Q: What surface does the binder cover, and on what target?

A: A patch of helices and loops, mixing polar and charged side chains with small residues, on an ABC transporter domain-containing protein from Euteleostomi. Every structure and binding label here comes from computation, not measurement.

Q: The target sequence is MGELTPVNGIRHAHRNLKIGYFSQHHVDQLDLNVCSIELLLNKFPGRNEEEYRHQLGGYGITGELATRPVASLSGGQKSRVAFAQMTMPW

The starting antibody Fv is VH: QVQLQQPGTDLVKPGASVKLSCKASGYNFNKLLIHWVKQRPGQGLEWIGNILAYNGFINQNEKFKNKATLTVDKSSSTAYMHLSSLTSEDSAVYYCAIDLKYTLYWGQGTTLTVSS VL: DIVMTQSQKFMSTSVGDRVSVTCKASQNILNFLAWYQQKPGQSPKALIYSASNRQSGVPDRFTGSGSGTDFTLTISDVQSEDLTEYFCEQDFDDSLTFGGGTKLEIK

How are residues named?

A: Numbering runs sequentially along each chain, not by an antibody scheme. Binder residues carry VH or VL; unprefixed ones are the target's. Each trial is compared with the reference, the best design so far. That is initially the starting Fv, which has no reliable predicted pose.

Q: Choose one predicted label for VH N55K + VL D91W + VL D94A: beneficial, detrimental, or neutral.

A: Detrimental. CDR-H2 gains a positive charge and CDR-L3 sheds negative ones. The pose remains uncertain, so contacts cannot explain the decline.

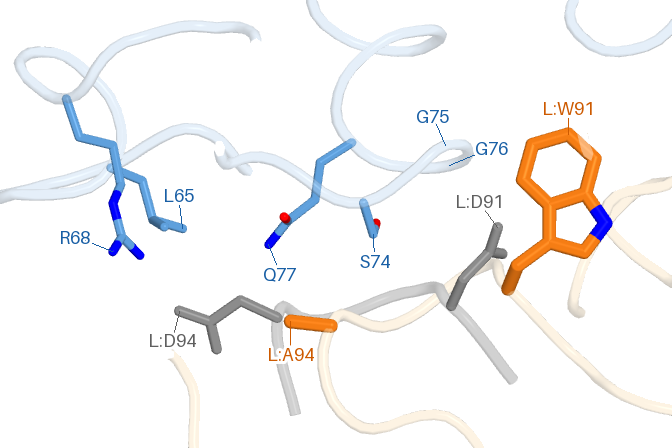
VL D91W + VL D94A near Arg68 and Ser74 to Gln77, with old side chains gray, new ones orange and target residues blue. Throughout, dashed lines are the polar contacts of just the one model drawn; a bond that most other predictions lack is treated as absent in the text.

Q: Quick check on VH Y54R + VH N59H: predicted gain, loss, or wash?

A: Loss. CDR-H2 trades an aromatic ring for a cation and an amide for an imidazole, without settling the Fv anywhere.

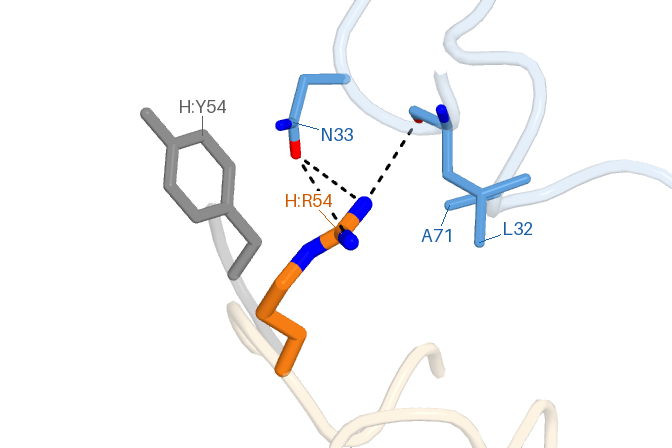
VH Y54R with Leu32, Asn33 and Ala71.

Q: Tighter or looser predicted binding after VH L52Y + VH F57D + VL F92W?

A: Looser. Larger aromatics enter CDR-H2 and CDR-L3, and an acid replaces a phenyl ring. No dependable pose shows why this hurts.

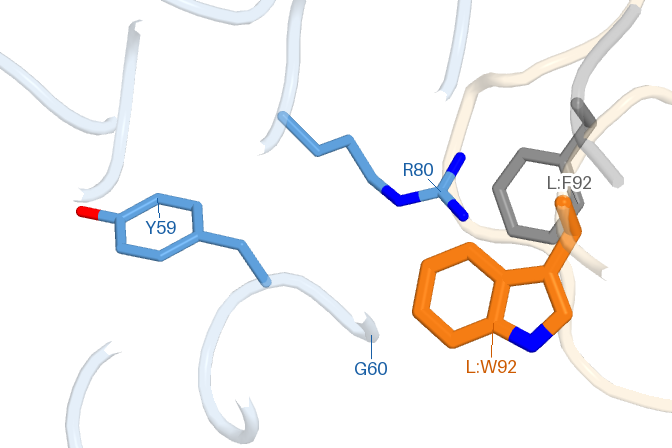
VL F92W with Tyr59, Gly60 and Arg80.

Q: Which predicted label fits VH L33F + VL L30E + VL D91Y?

A: Detrimental. CDR-H1 and CDR-L3 gain rings and CDR-L1 an acid, but the placement stays too doubtful to interpret.

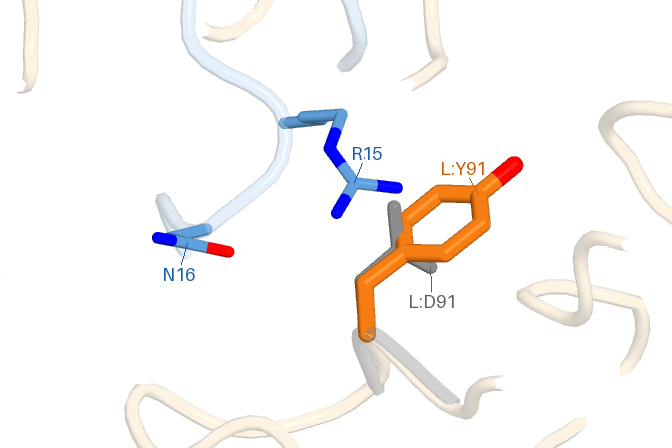
VL D91Y with Arg15 and Asn16, the old binder laid onto the new pose.

Q: Expected gain, loss, or wash for VH L33Y + VH F57Q + VH N59K?

A: Loss. Making CDR-H1 and CDR-H2 more polar in this way yields no trustworthy contacts.

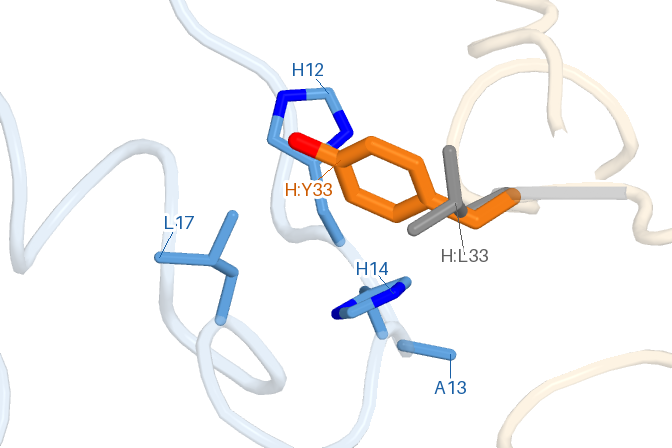
VH L33Y with His12, Ala13, His14 and Leu17, the old binder laid onto the new pose.

Q: Is modelled binding tighter or looser after VH L33E + VL F32E?

A: Looser. Acids replace hydrophobic side chains in CDR-H1 and CDR-L1, and the pose is still unresolved. The starting Fv remains the reference.

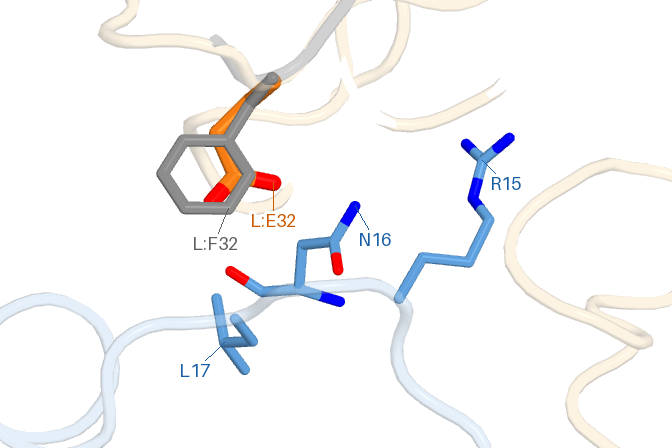
VL F32E with Arg15, Asn16 and Leu17, the old binder laid onto the new pose.

Q: Your predicted label for VH N59H + VL F32H + VL S50N?

A: Beneficial, and this becomes the reference. A defined pose appears. VL His32 in CDR-L1 rests on Gly75 and Gly76 and hydrogen-bonds to Ser79, while VL Asn50 in CDR-L2 hydrogen-bonds to Gln24. Glycines leave a helix's backbone exposed, which plausibly suits a small polar ring. VH His59 makes no lasting contact, though credit cannot be divided among the changes.

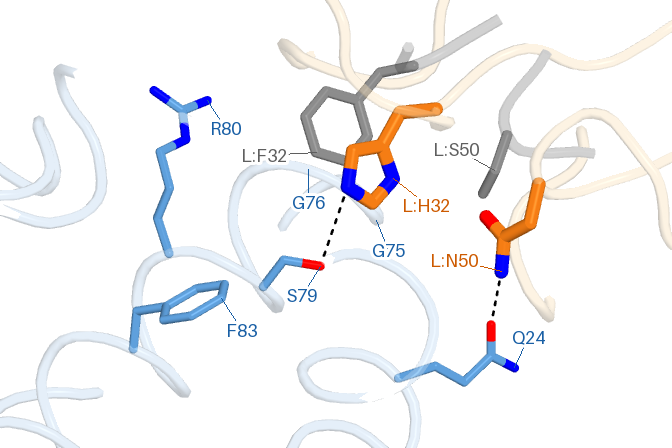
VL F32H + VL S50N with Gln24, Gly75, Gly76 and Ser79.

Q: VH Y54S + VH D99Q + VL N50S: computed gain, loss, or wash?

A: Wash, so the reference stays. VH Ser54 gives up the tyrosine's packing on Arg68 and Pro69, and VL Ser50 loses the hydrogen bond to Gln24. In CDR-H3, VH Gln99 only grazes the target, as the aspartate did, and VH Tyr102 leaves Gly75. The lost contacts seem dispensable, unless something offsets them.

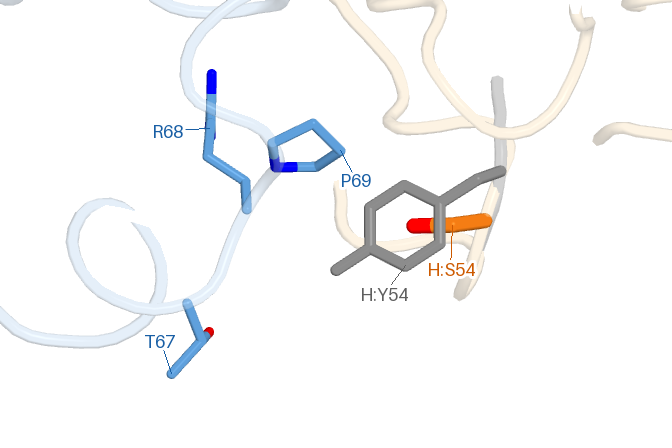
VH Y54S with Thr67, Arg68 and Pro69.

Q: Tighter or looser in the prediction after VH Y54R + VH Y102R + VL N50S?

A: Much looser, and the pose becomes unreliable. VH Tyr102 in the reference lies against Gln24, Val27 and Gly75 and hydrogen-bonds to Asp28. Since the previous trial tolerates losing VH Tyr54 and VL Asn50, suspicion falls on removing this ring or on adding arginines.

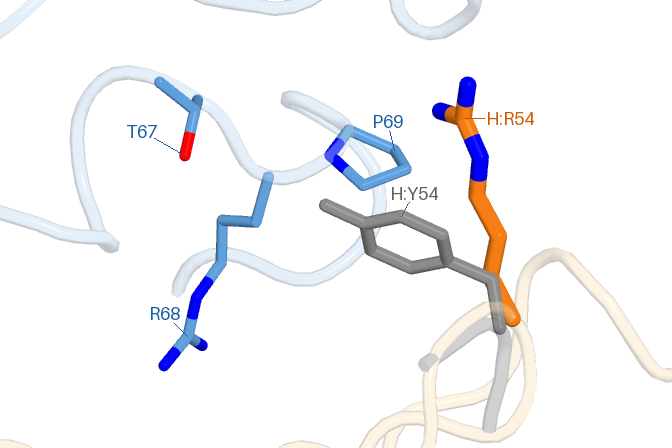
VH Y54R with Thr67, Arg68 and Pro69, the variant laid onto the earlier design's pose.

Q: Choose a predicted label for VH F57Y + VH D99T + VL L30F.

A: Neutral; the reference holds. VH Phe57 leans on Glu64, whereas the tyrosine, with its hydroxyl, hydrogen-bonds to Glu64 and Arg68. VL Phe30 reaches Ile19, and VH Thr99 has no stable contact. The pose shifts, taking VH Tyr54 off Arg68 and Pro69 and VH Tyr102 off Gly75, so gains and losses may cancel.

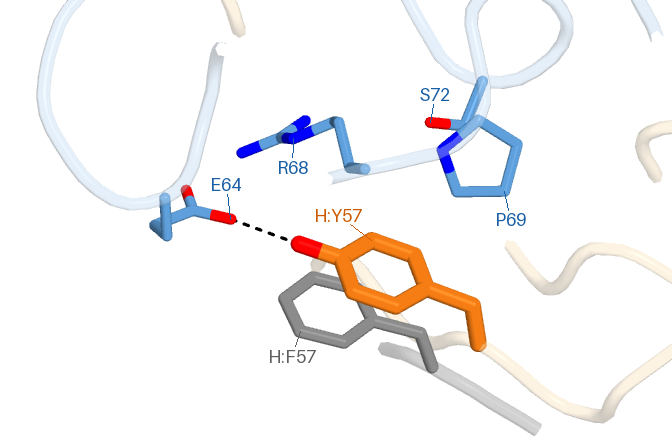
VH F57Y with Glu64, Arg68, Pro69 and Ser72, the old binder laid onto the new pose.

Q: Predicted gain, loss, or wash with VL N50Q + VL D91Q?

A: Loss. The longer VL Gln50 hydrogen-bonds to Ser79 instead of Gln24. VL Gln91 keeps the main-chain bonds to Ser74 and Gly76 but lacks the aspartate's bond to the Gly75 backbone. A short carboxylate suits the exposed amides at a helix's start, which may matter here. The pose also moves, breaking VH Lys31's bond to Asn33.

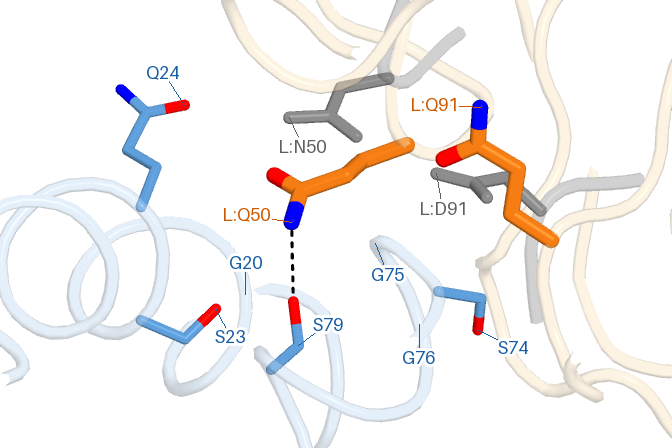
VL D91Q + VL N50Q with Gln24, Ser74, Gly75, Gly76 and Ser79.

Q: Should we expect tighter or looser binding after VL N28Y + VL F92N + VL D94H?

A: Far looser, with no credible pose left. VL Asn28 only brushes the target, but in the reference VL Phe92 lies against Arg80 and VL Asp94 forms a salt bridge with Arg68. Removing a ring and an acid that complement arginines is a plausible cause, though neither is tested alone.

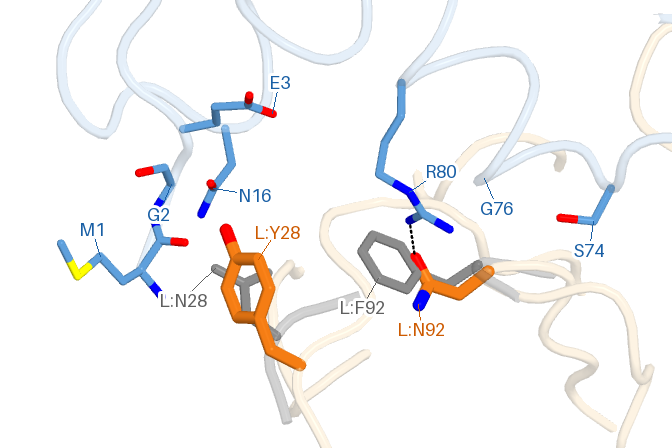
VL F92N + VL N28Y with Asn16, Ser74, Gly76 and Arg80.

Q: Beneficial, detrimental, or neutral in the prediction: VH L33P + VH F57Q?

A: Strongly beneficial, giving a new reference. VH Leu33 only skims Arg68 and Ser72, while the proline sits against Ser72. VH Gln57 keeps the contact with Glu64, which now hydrogen-bonds to VH Asn55 and VH His59. A compact proline may let the loops seat better, and an amide may suit this acid better than a phenyl ring. The gain comes despite VL Asp94 losing its salt bridge to Arg68.

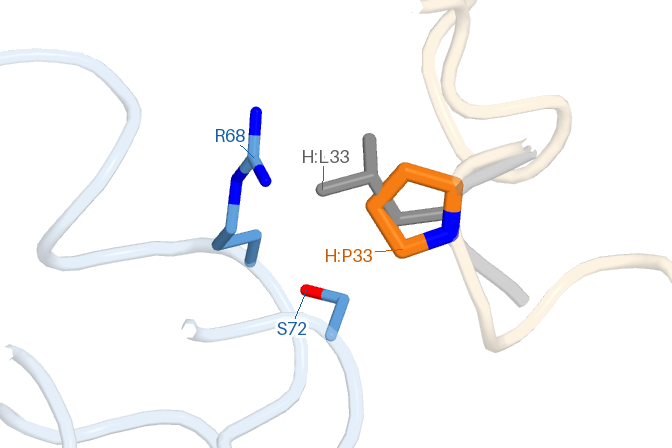
VH L33P with Arg68 and Ser72.

Q: Quick check on VH Y54R + VH I58V + VL S95P: predicted gain, loss, or wash?

A: Gain, and all are carried forward. VH Arg54 trades packing on Pro69 for a hydrogen bond to the Asn33 backbone. The pose shifts: VH Pro33 moves to Ala71, VH Leu52 meets Pro69 and VH His59 meets Arg68. VH Val58 and VL Pro95 make no persistent contact but could shape their loops. VH Y54R also appears in losing trials, so any benefit probably depends on context.

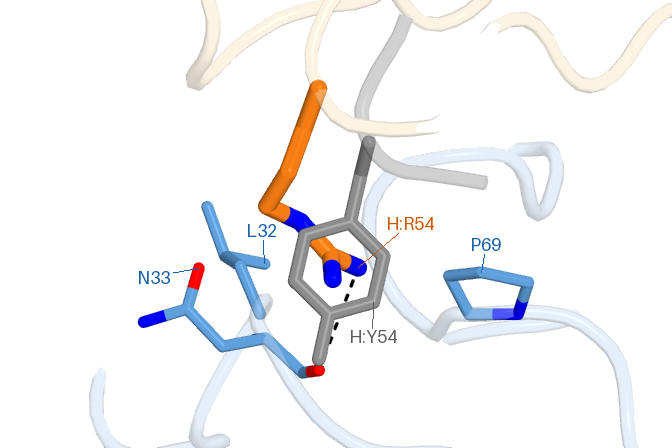
VH Y54R with Leu32, Asn33 and Pro69, the old binder laid onto the new pose.

Q: Tighter or looser computed binding after VL H32Y + VL D91Q?

A: Much looser. VL Tyr32 extends the histidine's contact with Gly76 to Ser79 and Arg80, but VL Gln91 loses the main-chain bond to Gly76, and VL Asn50 lets go of Gln24. Larger side chains may disturb the close fit against the glycines.

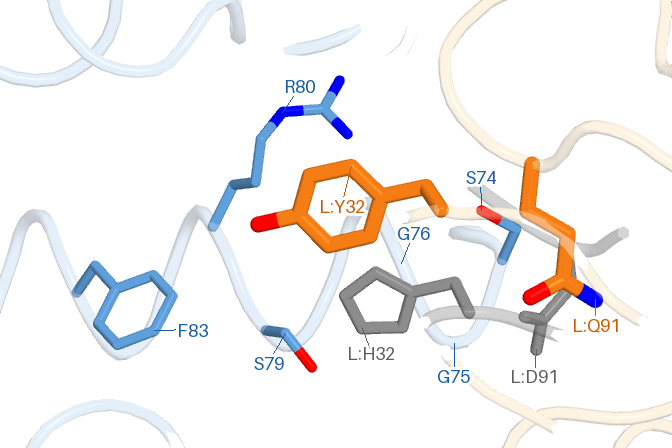
VL D91Q + VL H32Y with Ser74, Gly75, Gly76, Ser79 and Arg80.

Q: Which predicted label goes to VH L52Y + VH Y102K + VL F92Y?

A: Detrimental. VH Tyr52 keeps Pro69 and adds Ala71 and a hydrogen bond to Asn33. VL Tyr92 preserves the phenylalanine's contacts and adds a main-chain bond to Gln77. VH Lys102 forms a salt bridge with Asp28 in place of the tyrosine's packing and hydrogen bond there. Losing that ring may outweigh the additions, but the contacts do not settle it.

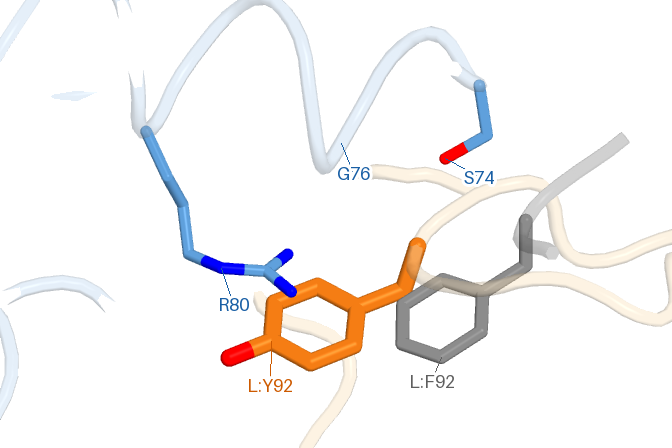
VL F92Y with Ser74, Gly76 and Arg80.

Q: Which design is best overall?

A: The one carrying VH L33P + Y54R + F57Q + I58V + N59H and VL F32H + S50N + S95P. Its interface is confidently modelled, and its predicted binding is far better than the start's.

Its sequence is VH: QVQLQQPGTDLVKPGASVKLSCKASGYNFNKLPIHWVKQRPGQGLEWIGNILARNGQVHQNEKFKNKATLTVDKSSSTAYMHLSSLTSEDSAVYYCAIDLKYTLYWGQGTTLTVSS VL: DIVMTQSQKFMSTSVGDRVSVTCKASQNILNHLAWYQQKPGQSPKALIYNASNRQSGVPDRFTGSGSGTDFTLTISDVQSEDLTEYFCEQDFDDPLTFGGGTKLEIK

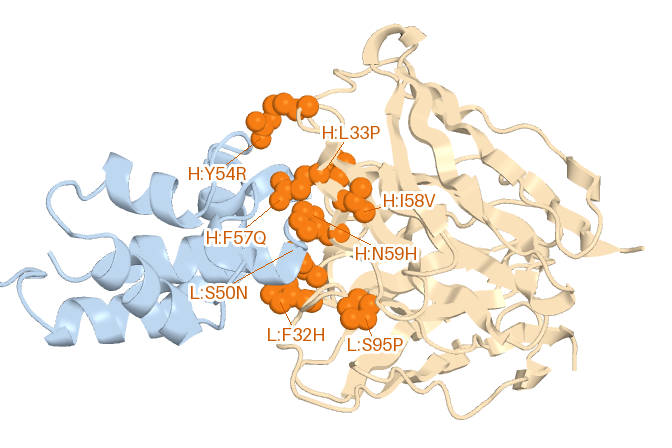
The whole final complex, target pale blue and binder pale orange, with side chains that differ from the start as orange spheres.

Q: What does this target want from a binder?

A: The predictions favor a close fit around Ser74 to Arg80. VL Asp91 and VL Phe92 bond to this stretch through their main chain, and VL His32 covers Gly76. The arginines are met by acids and a ring: VL Asp93 and VL Phe92 at Arg80, VL Asp94 at Arg68.

They also favor the hydroxyl-bearing ring of VH Tyr102 at Gln24 and Asp28, with the short amide of VL Asn50 alongside. Around Arg68 to Ala71, they favor compact VH Pro33, aliphatic VH Leu52 and the small ring of VH His59, while VH Arg54 reaches the Asn33 backbone.

They disfavor replacing VL Asp91, swapping VH Tyr102 for a cation, and stripping CDR-L3 of its ring and acid, although these lessons all come from combined changes. Extra contacts alone do not ensure better predicted binding.